Designing a minibinder against a MarR family regulator

The binder covers a patch of helices, strands and a loop on a MarR family DNA-binding transcriptional regulator from Saccharopolyspora. This surface mixes polar side chains, several arginines among them, with hydrophobic ones.

Target sequence: MVVKIDSPLPPEQLGPRLAEIYAVLGPLYRRATRVVENESPHTGLSVGVRTVLELLVRTGTAETVPQIARTLGLSRQFVQRMVNDALEQGFVVLKRNPAHRRSSLVELTEPGQTAIRTVQGSEHEVLGHVDGDLTDAEIATTLRVLRRMLAAVNEIDV

Starting binder, 71 residues: SKLDEAIKIFEKYAAKLVKDKKKLKEIVKSFKKALKKAEDLEIVAMAFGNFFEGDEELEEEMIDEVEKLDQ

Predicted structure:
């Protein structure tokens, strides 16, 4: 016998509740991004370039543009532009792909590693001053919900 | 230049995959900036090929045309 009173919301109730979350995400993203980009003299990465570099740090491997795009849920065109920006800035290099000789793997350089480490350090400093009583459990629940929303949107053909 | 010609070839084939003309222009411009100092058409072709992975016919046609620039 399950004593829990918390059950999945039906679609007509779920939609409005997720929309409340979505309404907060836009302002949060825009303001947090601006604060992080302008907070440190060492920040110079666009959000898009940063997103690509963070993936490469997280995986620890060189990857193709299509692989990066699939993992991030972003269009191939957008990811290619970010990789091109990173190439211009020396944050990544292209390597031969042993699985496909006419394509390339995007590999993070030492300057790219340093750039992302600097931006992340600045971000952690800013976010560490969020006042309040947030708990690990609340953060974990929030992440689970946001990842579910992201997965659902990624299945919509845009 | 050979880079300029290679980028025109890329744009011709990428237009078959990217229907939004503004996005296509943006990607073309980004390649031009990223590859501005590239003097090796193999590196240029490798960068272009990554965009077409999964569409082998378009990739092969585009690469073949780019390689002809090097004679």
């Amino acid at each position: 016998m399950v004593v829990k009173i918390d059950s999945p919301l039906p679609p007509e109730q779920l939609g409005p509740r997720l929309a409340e979350i979505y309404a907060v995400l836009g302002p949060l993203y825009r303001r947090a991004t601006r604060v992080v980009e302008n907070e440190s003299p060492h920040t110079g990465l666009s959000v898009g370039v940063r997103t690509v570099l963070e993936l490469l740090v997280r995986t620890g491997t060189a990857e193709t543009v299509p692989q990066i795009a699939r993992t991030l849920g972003l269009s191939r065109q957008f990811v290619q532009r970010m990789v091109n920006d990173a190439l211009e800035q020396g944050f990544v290099v292209l390597k031969r792909n042993p699985a496909h000789r006419r394509s390339s793997l995007v590999e993070l350089t030492e300057p790219g590693q340093t750039a992302i480490r600097t931006v992340q350090g600045s971000e952690h400093e800013v976010l560490g001053h969020v006042d309040g009583d947030l708990t690990d459990a609340e953060i974990a629940t929030t992440l689970r919900v946001l990842r579910r929303m992201l997965a659902a949107v990624n299945e919509i053909d845009v | 230049s050979k880079l300029d010609e290679a980028i025109k070839i890329f744009e011709k084939y990428a237009a078959k995959l990217v229907k939004d003309k503004k996005k296509l222009k943006e990607i073309v411009k980004s390649f031009k900036k990223a590859l501005k100092k590239a003097e090796d058409l193999e590196i240029v072709a490798m960068a272009f090929g990554n965009f077409f992975e999964g569409d082998e016919e378009l990739e092969e046609e585009m690469i073949d045309e780019v390689e002809k620039l090097d004679q």

Nothing here is measured in a laboratory: the structures are computed, and each effect is judged from the modelled interface. Every replacement is in the binder, and each mutant is built on and compared with the template, the best design so far.

What follows from K to P at position 33 and E to D at position 39? The pair is predicted to be beneficial and becomes the template. Proline, in helix 2, touches target E88 as lysine did, while loop position 39 has no lasting target contact either way. The contacts do not explain the gain.

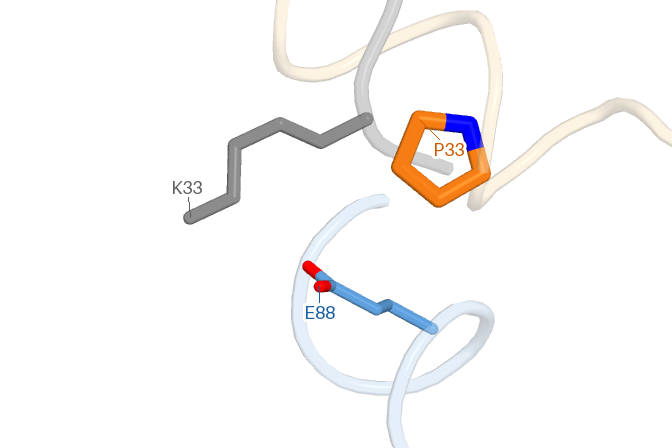
K to P at position 33 beside target E88, with the old side chain gray, the new one orange and target residues blue. In every panel, a dashed line is a polar contact in that particular model; the discussion ignores those that don't recur across predictions.

How does the design fare with N to S at position 50, E to F at 60 and D to Y at 64? Binding is predicted to weaken greatly, and no reliable pose emerges. In helix 3, N50 hydrogen-bonded to target R76 and Q80; in helix 4, both acids formed salt bridges with target R102. Any of these losses could matter.

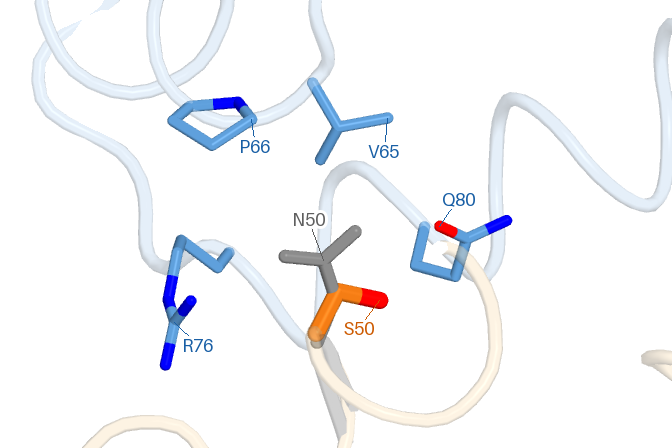
N to S at position 50, overlaid on the template's pose, with target V65, P66, R76 and Q80.

What about A to K at position 34 with F to W at 52? This mutant is predicted to be strongly deleterious and cannot be placed with confidence. A34, in helix 2, sat against target N84 and L87, while F52, in helix 3, only grazed target R76. Both replacements add bulk, so crowding is plausible.

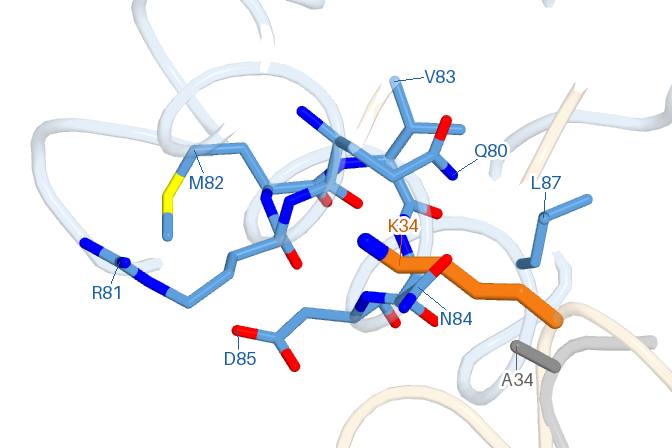
A to K at position 34, overlaid on the template's pose, near target N84 and L87.

What comes of S to R at position 30 and E to S at 53? Much weaker binding is predicted, with no dependable pose. S30, in helix 2, hydrogen-bonded to target N84, and loop residue E53 to the backbone of target R76. Adding positive charge and removing negative charge may both be unwelcome on this arginine-rich surface.

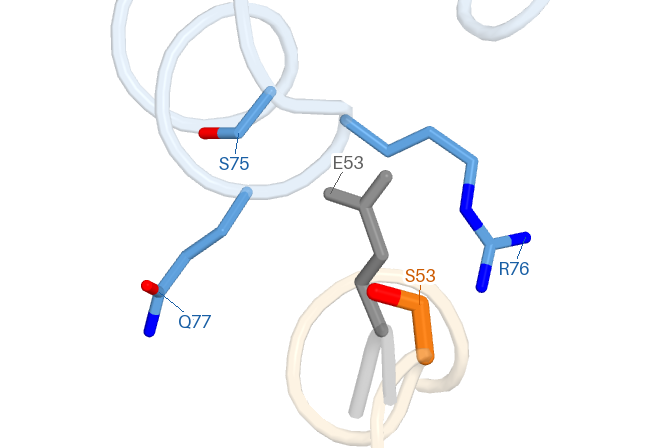
E to S at position 53, overlaid on the template's pose, with target S75, R76 and Q77.

What does F to L at position 31 do? It is predicted to weaken binding sharply, leaving the pose uncertain. From helix 2, the phenylalanine lay against target Q80 and N84. Leucine is also hydrophobic, so the ring's size and flat face probably matter.

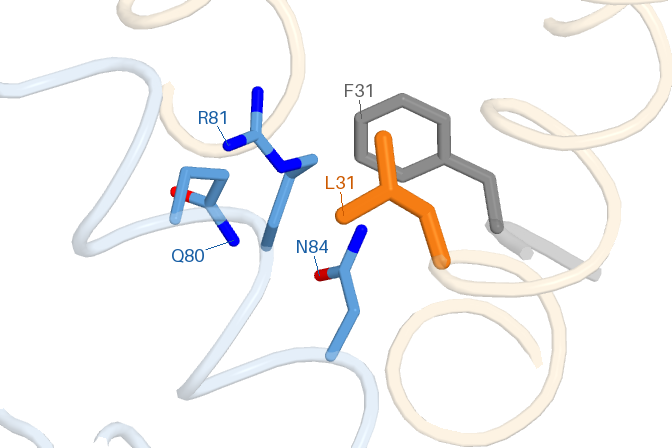
F to L at position 31, overlaid on the template's pose, with target Q80, R81 and N84.

And A to W at position 34? The prediction is strongly deleterious, without a credible pose. As with the lysine-bearing mutant, the likely reason is that alanine's place against target N84 and L87 leaves little room for a large side chain.

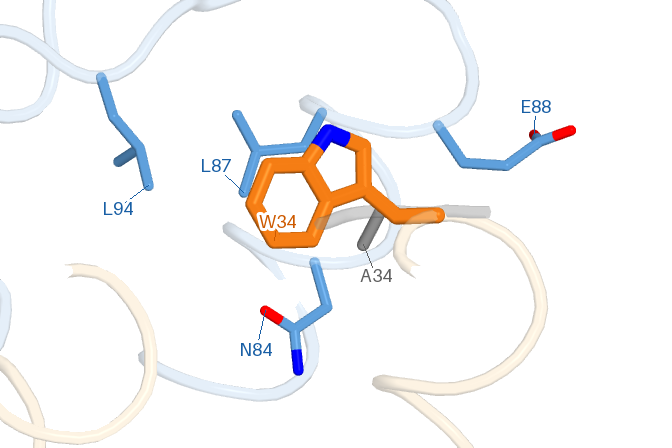
A to W at position 34, with target N84, L87, E88 and L94.

What is the effect of D to E at position 40, A to S at 47 and E to I at 59? Together they are predicted to be neutral, and the template stays. Loop position 40 keeps its salt bridge to target R96. In helix 3, serine gains a hydrogen bond to target S104, while in helix 4, isoleucine gives up a salt bridge to target R76. Gains and losses may cancel.

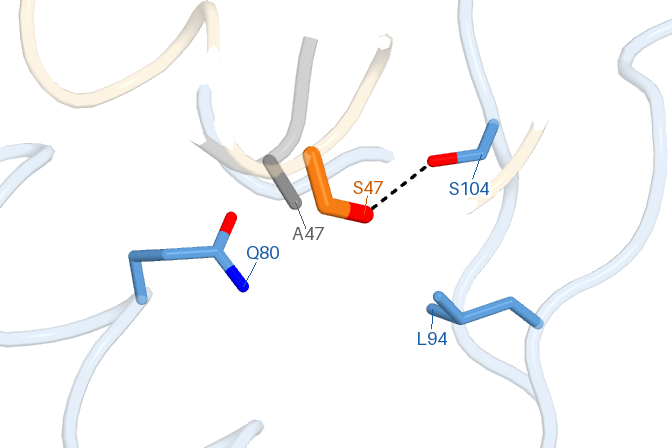
A to S at position 47, with target Q80, L94 and S104.

How does A to Y at position 47 turn out? It is predicted to strengthen binding and is carried forward. Alanine hardly reached target Q80, whereas tyrosine hydrogen-bonds to target Q80 and N84 and nestles against V83, L87 and L94. A large ring with a polar tip appears to fill a hydrophobic hollow with a polar rim.

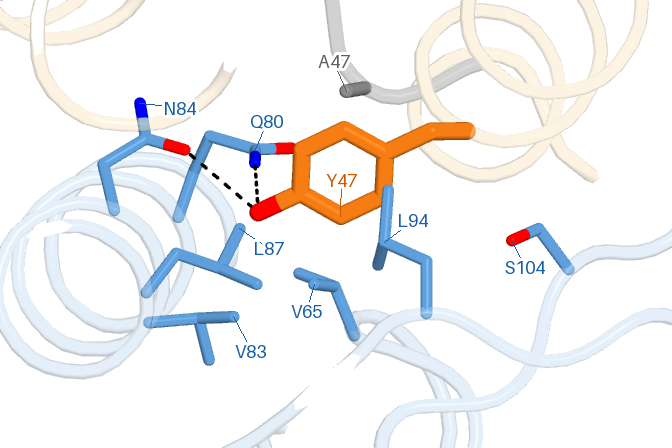
A to Y at position 47, with target Q80, V83, N84, L87 and L94.

What happens with I to V at position 43 and F to V at 51? A large loss of binding is predicted, and no pose is convincing. Both lie in helix 3, where I43 met target L94 and F51 rested on target Q77 and Q80. Valine is smaller than either and less suited to helices, though the two effects cannot be separated.

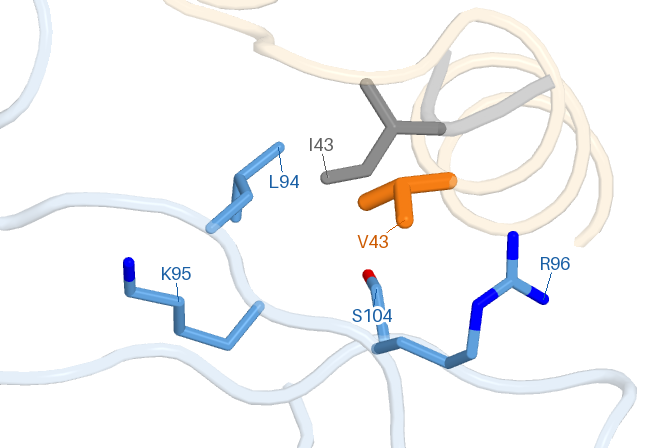
I to V at position 43, with target L94, K95, R96 and S104.

Where does Y to D at position 47 lead? It is predicted to be highly deleterious, with no trustworthy pose. Aspartate lacks the ring that covered target V83, L87 and L94, and probably brings an unpaired charge to that hydrophobic spot.

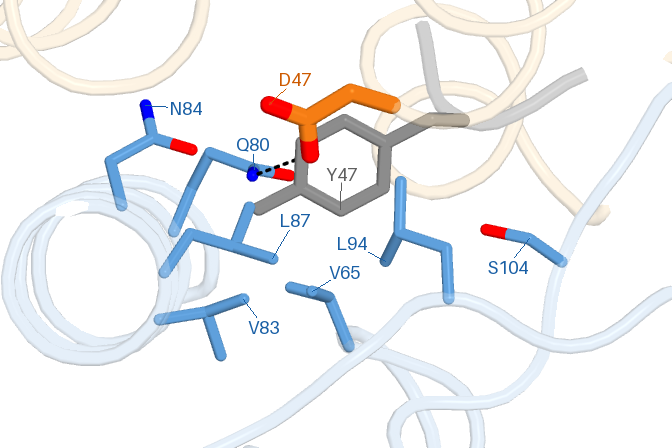
Y to D at position 47, with target Q80, V83, N84, L87 and L94.

What about S to D at position 30? Binding is predicted to be far weaker. The binder shifts, and position 30 now hydrogen-bonds to target N84 through its backbone, while binder F31 and A34 lose touch with N84. Repulsion from nearby target D85 may be responsible.

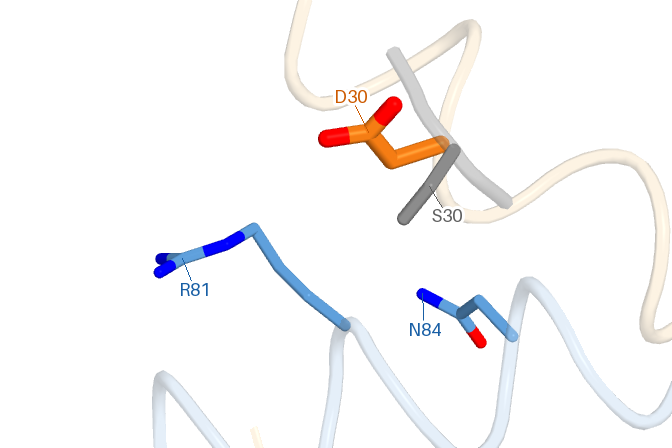
S to D at position 30, with target R81 and N84.

What does P to K at position 33 bring? This return to the starting residue is predicted to be beneficial and gives the new template. Both side chains touch target E88, so the contacts offer little explanation. Lysine suits a helix better and complements the acid's charge, which may help, and the earlier gain need not have come from proline.

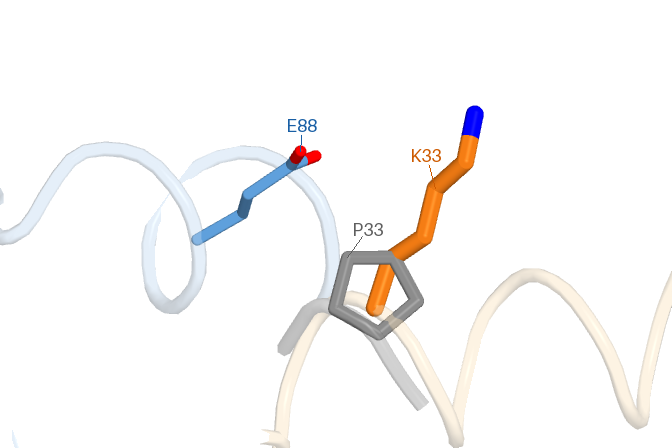
P to K at position 33, with target E88.

How does D to S at position 40 compare? It is predicted to weaken binding. The salt bridge to target R96 disappears, and serine finds no lasting partner. Since glutamate kept that bridge, negative charge seems to be what counts in this loop.

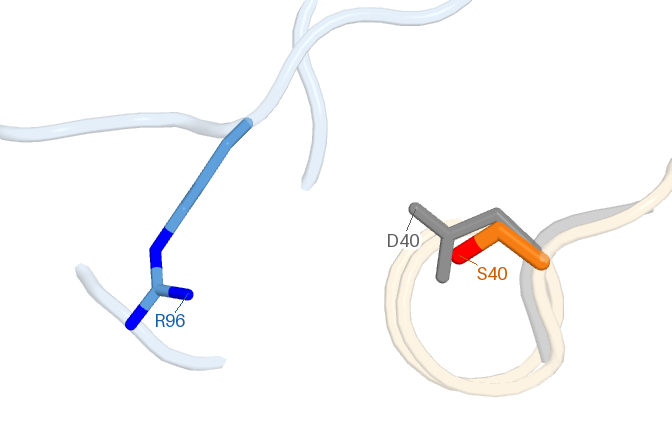
D to S at position 40, with target R96.

And F to Q at position 31? The replacement is predicted to be deleterious, though less so than leucine was. Glutamine hydrogen-bonds to target N84 but gives up the ring's contact with target Q80. Its amide may partly compensate on this polar surface, yet neither substitute matches phenylalanine.

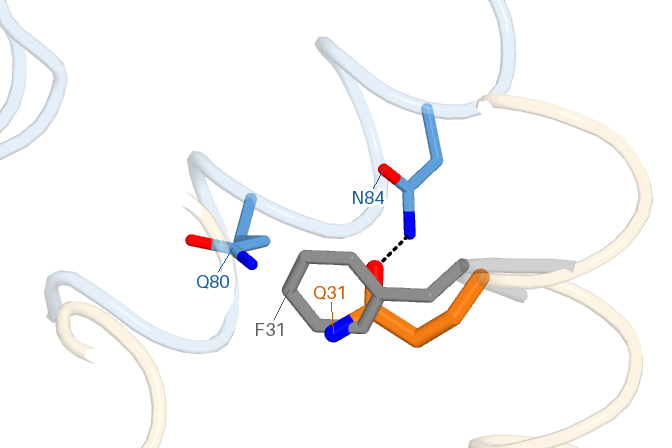
F to Q at position 31, with target Q80 and N84.

What results from S to N at position 30, M to Y at 46 and E to L at 67? Stronger binding is predicted, and all three enter the template. The uncharged N30 hydrogen-bonds to target D85 as well as N84. In helix 3, Y46 retains methionine's contacts with target R102 and S103 and also reaches R101. Position 67, in helix 4, makes no lasting target contact before or after. The added contacts may help, but no single replacement can be credited.

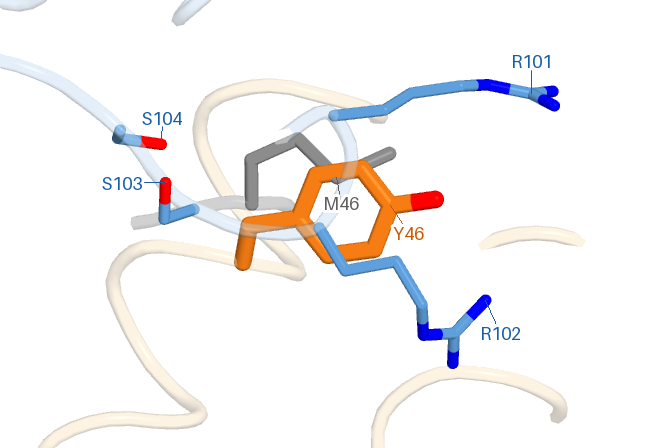
M to Y at position 46, with target R101, R102, S103 and S104.

How do I to T at position 43, Y to F at 47 and F to Q at 51 fare? They are predicted to be severely deleterious, and the pose becomes unreliable. I43 lay along target L94, K95 and R96, Y47 hydrogen-bonded to target N84, and F51 leaned on target Q77. The mutant loses hydrophobic bulk and the tyrosine hydroxyl together, so the cause is unresolved.

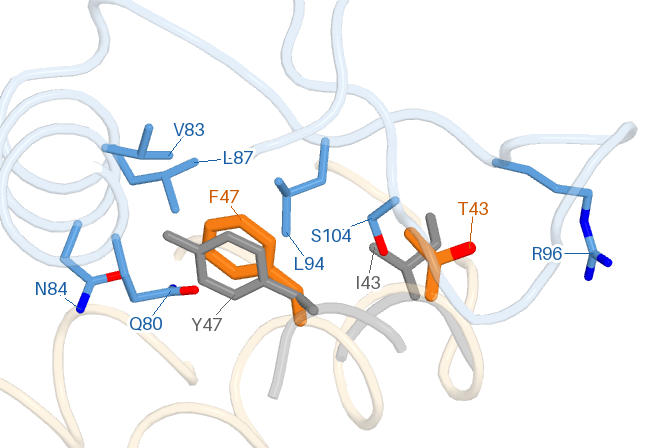
Y to F at position 47 and I to T at 43, with target Q80, N84, L87, L94 and R96.

What of I to T at position 43, Y to S at 46 and E to Q at 53? Binding is predicted to fall steeply, and no pose can be trusted. Threonine offers target L94 less hydrophobic surface, serine is probably too short to cover target R101 to S103, and glutamine cannot keep the salt bridge to target R76. Each could contribute.

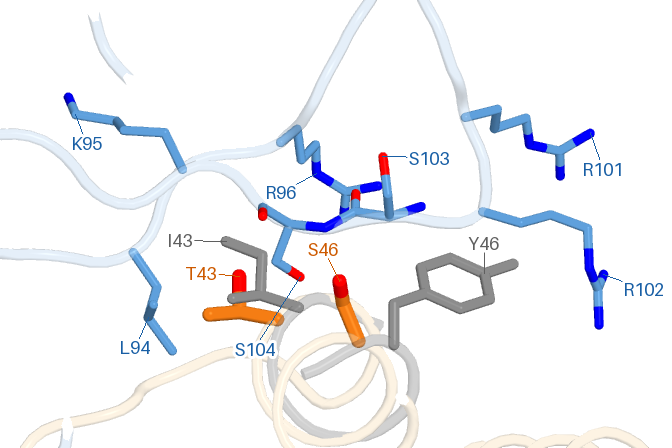
Y to S at position 46 and I to T at 43, overlaid on the template's pose, with target L94, R96, R101, R102 and S103.

The best design overall carries S to N at position 30, E to D at 39, M to Y at 46, A to Y at 47 and E to L at 67. It is predicted to bind far better than the start, with a confidently modelled interface.

Final binder: SKLDEAIKIFEKYAAKLVKDKKKLKEIVKNFKKALKKADDLEIVAYYFGNFFEGDEELEEEMIDEVLKLDQ

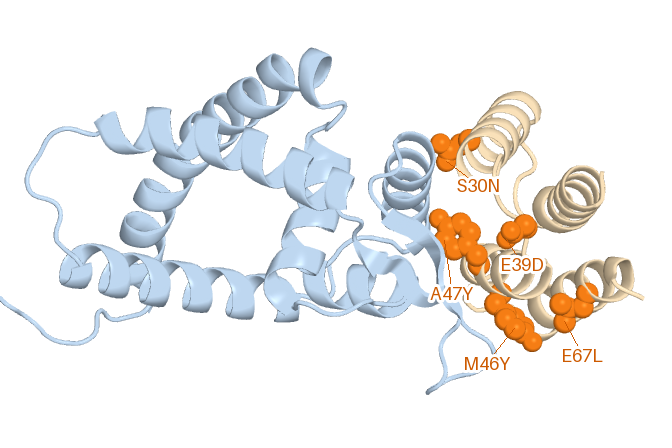
The final complex, with the target pale blue, the binder pale orange and side chains that differ from the start as orange spheres.

The predictions favor tyrosine at binder position 47, bridging target V83, L87 and L94 and the polar Q80 and N84. They also favor phenylalanine at 31 against target Q80 and N84, a small residue at 34, lysine over proline at 33, and an acid at 40 for target R96. Evidence from combined replacements, which is less certain, supports a neutral hydrogen-bonding residue at 30, isoleucine at 43, tyrosine at 46, asparagine at 50, phenylalanine at 51, and acids at 53 and 60 facing target R76 and R102. The predictions argue against bulk at 34, aspartate at 30 or 47, and removing the ring at 31 or the charge at 40.